Nanobody mutations at the surface of a YdhG-like protein

This site sets acidic side chains beside nonpolar ones, largely on loops. A binder must cover the greasy surface without stranding charged groups away from water or a polar partner. The target is a YdhG-like domain-containing protein from Bacteroidota, and the binder is a nanobody.

Target: MKTLADHYLSLQEPHKSCLLALRDIILSLDPDITHELKYGMPFFCYKGKMFCYLWIHKSYDQPYIGIVEGKHLTHPLLITEKRARMKIMLLDSDQDLPLSLIKDILYQAIQLYKDGTIAIPNKKSK

Starting nanobody: QVQLQESGGGLVQAGGSLRLSCTTSGFTVRRAAVSWFRQAPGEEREFVGAILGAGSKTDYADSVKGRFTISRDNAKNTFYLQMNSLKTEDTAVYYCAKGYLVTTDYSDSNYAYWGQGTQVTVSS

Every structure and every effect on binding here is a computer model's judgment, not a measurement. Numbering is sequential along each chain and follows no antibody scheme. Each mutant is built from and compared with the baseline, the best design so far.

1. Binder Thr28 in CDR1 hydrogen-bonds to and rests against target Asp94, while Gly53 in CDR2 grazes target Ser59 and Tyr60. How would T28R+G53I change engagement with the target? Prediction: Engagement weakens greatly, and the baseline stays. No reliable bound arrangement emerges. Either larger side chain may crowd the interface, even though arginine complements aspartate in charge.

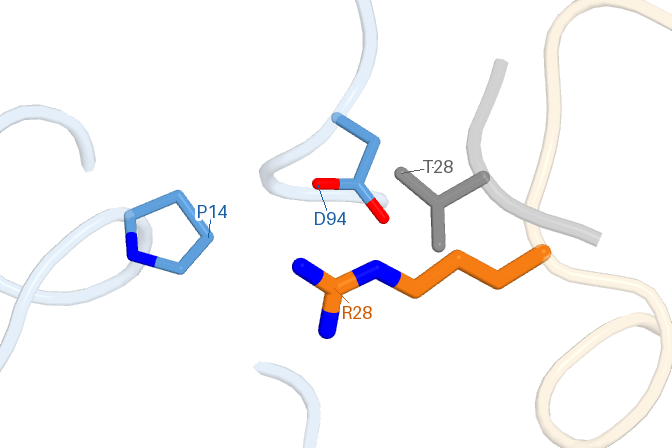
T28R near target Pro14 and Asp94, with the old side chain gray, the new one orange and target residues blue. In every panel, a dashed line is a polar contact in that particular model; some don't hold up in repeat predictions, and the text doesn't count them.

2. Binder Ala54 in CDR2 shares a backbone hydrogen bond with target Tyr60, and Tyr100 in CDR3 brushes target Gln95, Pro98 and Leu101. Does binding go down after A54K+Y100L? Prediction: No, it goes up, making this the baseline. Lys54 forms a salt bridge with target Asp61, and Leu100 packs against target Pro98 and Leu101. Binder Arg30 gives up its own bridge to Asp61. The new charge pairing or the closer nonpolar packing could explain the gain.

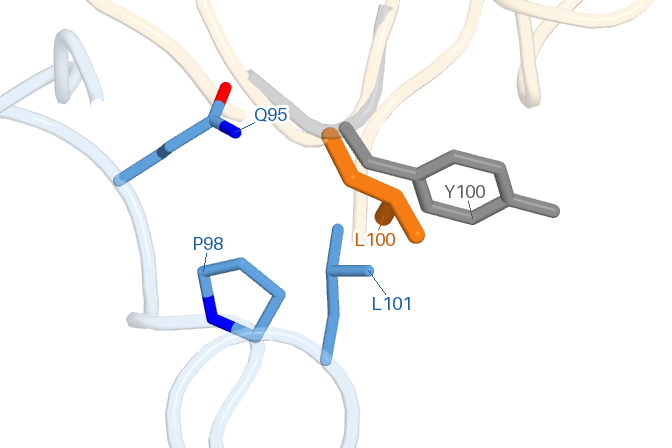
Y100L beside target Gln95, Pro98 and Leu101.

3. Binder Ala33 in CDR1 has no steady partner, and Leu100 lies against target Pro98 and Leu101. Is binding lost with A33S+L100Y? Prediction: No, it improves, and both mutations join Lys54 in the baseline. Ser33 just reaches target Tyr60, while the backbones of binder Gly99 and the restored Tyr100 hydrogen-bond to target Gln95. Added polar contacts may outweigh the lost leucine packing.

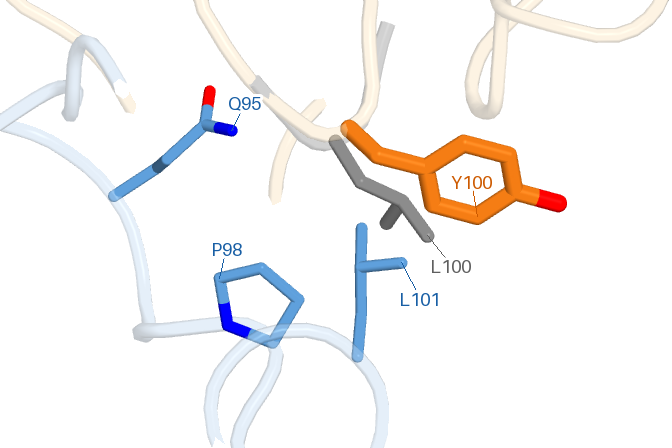
L100Y beside target Gln95, Pro98 and Leu101.

4. Binder Ser33 skims target Tyr60. Val102 in CDR3 packs against target Tyr60 and Leu90, sharing a backbone hydrogen bond with the latter. Does S33M+V102W reduce the binder's hold? Prediction: Yes, severely, so neither mutation is kept. The complex is too uncertain to read, but two bulkier residues near target Tyr60 may exceed the available space.

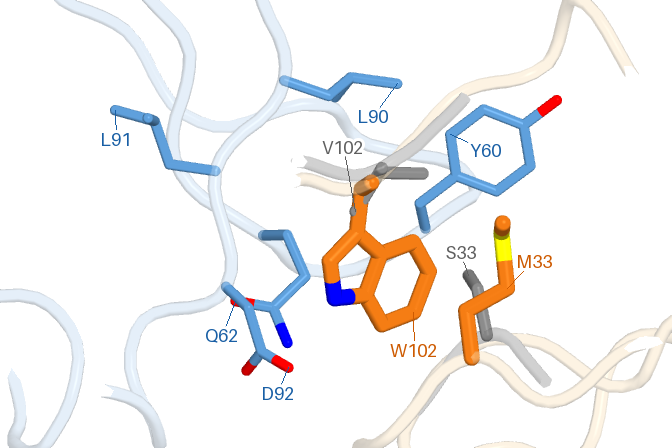
V102W and S33M among target Tyr60, Gln62, Leu90, Leu91 and Asp92.

5. Binder Thr28 hydrogen-bonds to target Asp94, and Asp105 in CDR3 leans on target Pro76. What does T28K+D105W do to affinity? Prediction: Affinity falls sharply, and the baseline stands. The nanobody has no dependable placement. Losing the threonine hydroxyl or adding a large indole could be responsible.

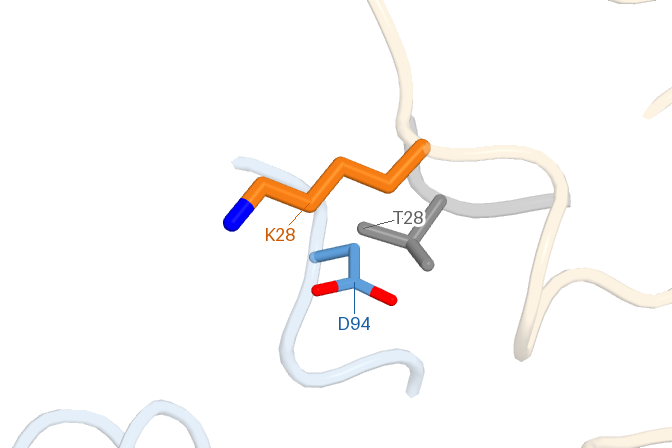
T28K beside target Asp94.

6. Binder Thr28 hydrogen-bonds to target Asp94, as the Tyr100 backbone does to target Gln95. What is the likely effect of T28H+Y100F? Prediction: Likely a loss in binding, so the baseline remains. Phe100 keeps the backbone bond and packs against target Leu101, while His28 touches target Asp94 without a hydrogen bond. That missing bond is a plausible cause, though the two mutations are not separated.

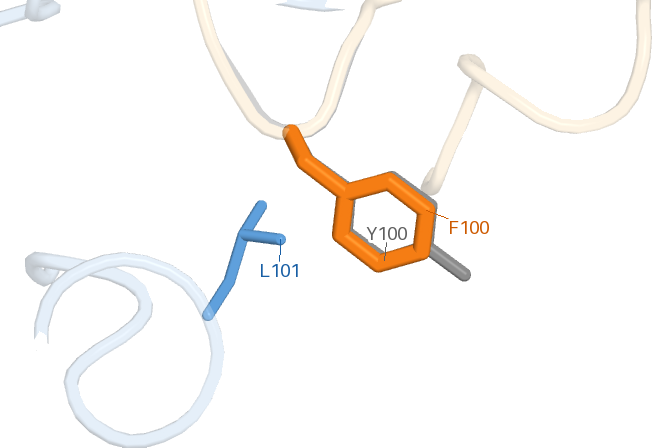
Y100F beside target Leu101.

7. Binder Gly53 lightly contacts target Ser59 and Tyr60. Lys98 in CDR3 makes a salt bridge to target Asp92 and a hydrogen bond to target Gln95. How would G53N+K98T change engagement? Prediction: It becomes much weaker, and the mutant is set aside. No trustworthy contacts can be assigned. Threonine cannot replace the salt bridge, and asparagine may fit poorly where the loop has glycine.

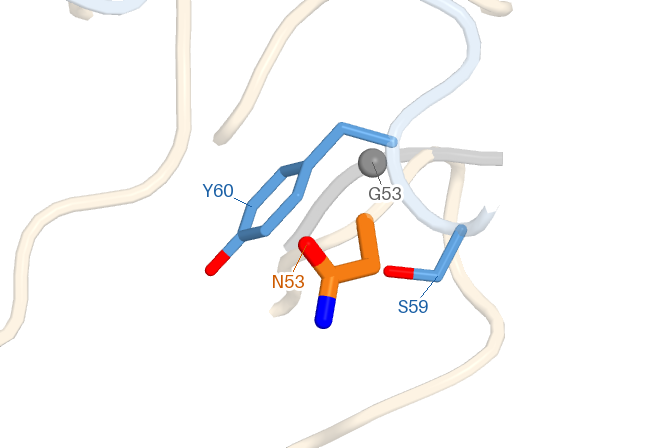
G53N overlaid on the baseline pose, near target Ser59 and Tyr60.

8. In CDR1, binder Phe27 grazes target Asp94, and Ser33 grazes target Tyr60. Does binding go down after F27A+S33I? Prediction: Yes, a long way, and the baseline is unchanged. The binding geometry is unresolved. Phe27 may support the loop's shape, or isoleucine may be too bulky at position 33.

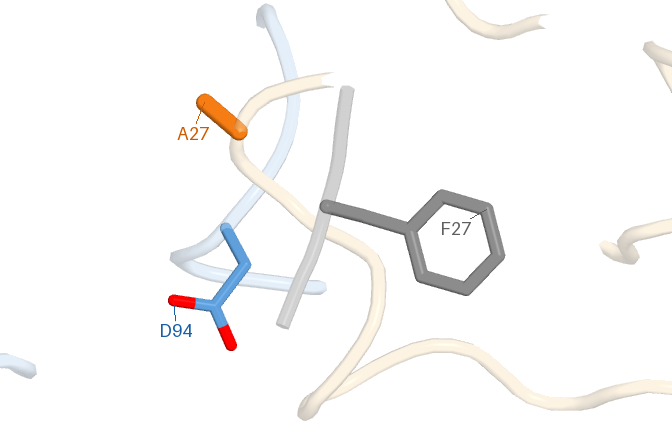
F27A overlaid on the baseline pose, near target Asp94.

9. Binder Phe27 only brushes target Asp94, whereas Thr28 hydrogen-bonds to it. Is binding lost with F27N+T28Y? Prediction: Yes, it declines steeply, and both mutations are dropped. No convincing complex forms in the model. Removing one aromatic ring and adding another next door may distort CDR1.

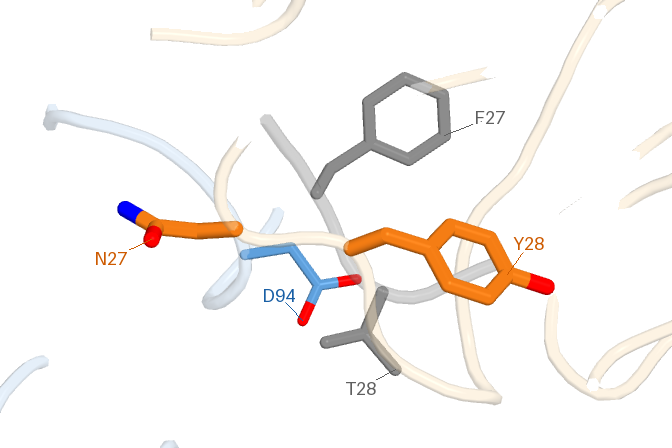
T28Y and F27N beside target Asp94.

10. In CDR3, binder Leu101 sits among target Leu77, Met89, Leu91, Pro98 and Leu101, while binder Thr103 rests on target Leu77. Does L101F+T103V reduce the binder's hold? Prediction: No, the hold becomes firmer, and this mutant becomes the baseline. Phe101 keeps those partners and also reaches target Leu90 and Ile102, while Val103 scarcely meets target Leu77. Binder Ser33 gains a backbone hydrogen bond to target Asp92, and Lys54 loses its bridge to target Asp61. The ring probably fills the hydrophobic patch better, although Val103 may contribute.

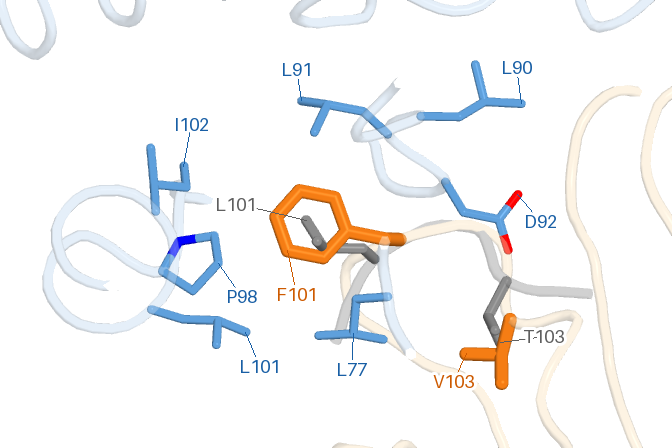
L101F and T103V among target Leu77, Leu90, Leu91, Pro98, Leu101 and Ile102.

11. Binder Phe27 skims target Asp94, and Ser33 now hydrogen-bonds to target Asp92. What does F27N+S33R do to affinity? Prediction: Affinity drops greatly, so the baseline stays. The model cannot place the nanobody reliably. Arginine may be too large here despite its suitable charge, and the loss of Phe27 is again a suspect.

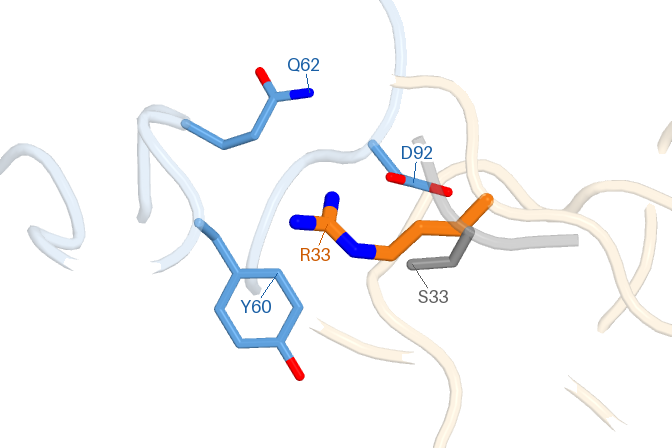
S33R overlaid on the baseline pose, near target Tyr60, Gln62 and Asp92.

12. Binder Gly99 in CDR3 just touches target Asp92. Val102 packs against target Tyr60, Ile79, Leu90 and Asp92, keeping its backbone bond to Leu90. What is the likely effect of G99N+V102M? Prediction: Likely a large loss in binding, and neither mutation is carried forward. The bound structure is uncertain, but this stretch of CDR3 may need compact residues to lie close to the target.

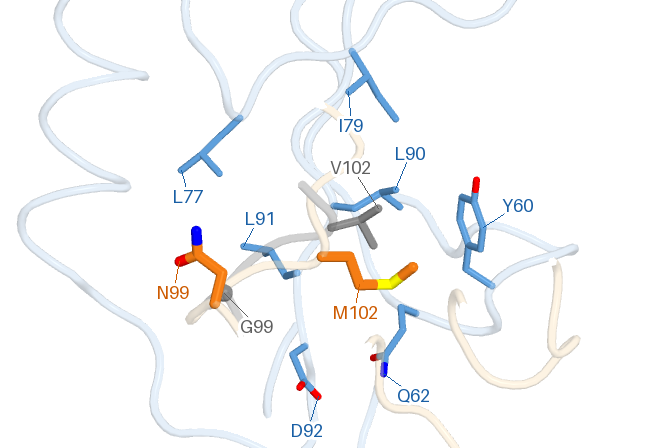
V102M and G99N among target Tyr60, Ile79, Leu90 and Asp92.

13. Binder Lys54 rests on target Tyr60. Tyr100 packs against target Pro98 and shares a backbone hydrogen bond with target Asp92. How would K54L+Y100V change engagement? Prediction: It weakens greatly, leaving the baseline in place. Leu54 contacts target Ser59 and Asp61, and Val100 still meets target Pro98. However, binder positions 33, 98 and 100 lose backbone-mediated hydrogen bonds with target Asp92, and the disruption of this network may explain the decline.

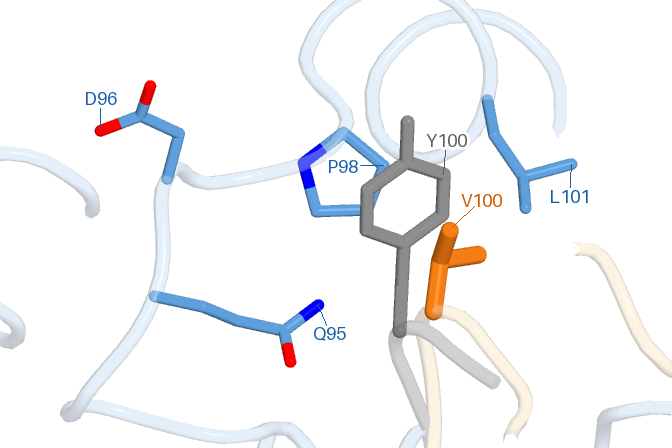
Y100V near target Gln95, Asp96, Pro98 and Leu101.

14. Binder Thr28 hydrogen-bonds to target Asp94 through both backbone and side chain, and Ala32 in CDR1 grazes target Asp92. Does binding go down after T28E+A32L? Prediction: Yes, sharply, and the baseline holds. Glu28 loses those bonds, Leu32 makes no closer contact than alanine, and binder Arg31 stops packing on target Gln62. Repulsion from Asp94 may contribute, but mutants with a positive residue at 28 also fare badly, suggesting that threonine's size and hydroxyl matter more than charge.

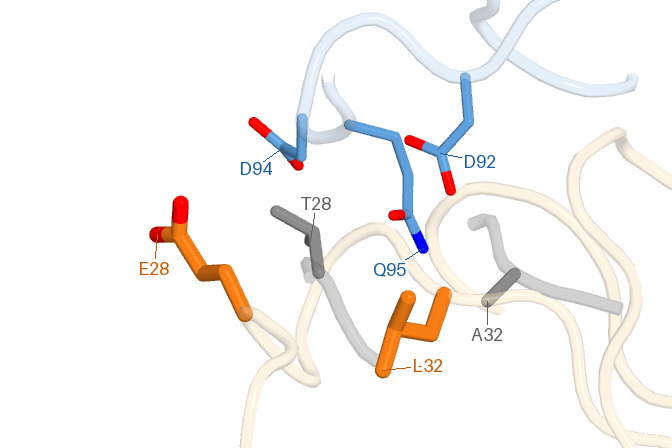
T28E and A32L near target Asp92, Asp94 and Gln95.

15. Binder Phe101 occupies the target's hydrophobic patch, and Thr104 in CDR3 lies against target Ile79. Is binding lost with F101L+T104I? Prediction: Yes, it declines greatly, and the mutant is not kept. No clear binding mode remains to explain why. Earlier baselines accommodate leucine at binder position 101, so Ile104 or the combination may be at fault.

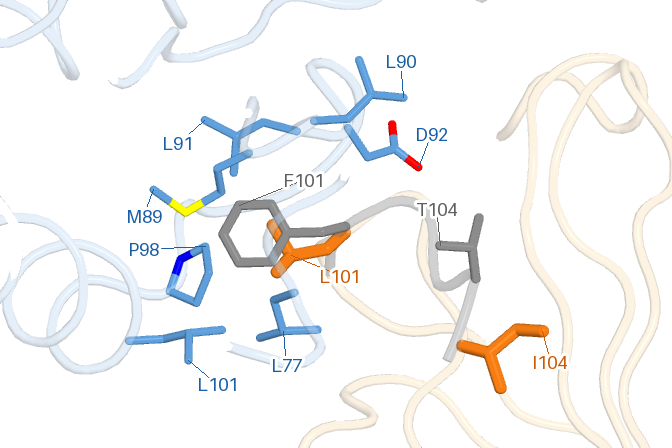
F101L and T104I with target Leu77, Met89, Leu91, Pro98 and Leu101.

The best design overall is mutant 10, which carries A33S+A54K+L101F+T103V relative to the start. It is predicted to bind far better than the starting nanobody, and its interface is modelled with confidence.

Final nanobody: QVQLQESGGGLVQAGGSLRLSCTTSGFTVRRASVSWFRQAPGEEREFVGAILGKGSKTDYADSVKGRFTISRDNAKNTFYLQMNSLKTEDTAVYYCAKGYFVVTDYSDSNYAYWGQGTQVTVSS

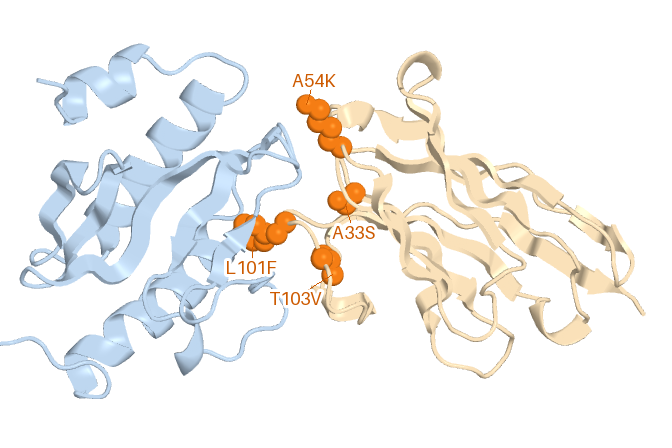
The final complex, with the target pale blue, the binder pale orange and side chains that differ from the start as orange spheres.

The predictions favor a hydrophobic CDR3 anchor bordered by polar contacts. Binder Phe101 supplies an aromatic ring for the patch around target Leu77, Met89, Leu91 and Ile102, and compact Val102 pairs its backbone with target Leu90. Binder Ser33, Lys98 and the Tyr100 backbone satisfy target Asp92. Binder Thr28 and Arg31 meet target Asp94, while binder Arg30 pairs with target Asp61.

Because the mutations come in pairs, individual preferences remain inferences. The predictions favor small hydroxyl side chains at binder positions 28 and 33, positive charge at 98, aromatic rings at 27 and 100, and glycine at 53 and 99. They disfavor extra bulk at 28, 33 and 102, even when the new side chain's charge or greasiness seems to match the target.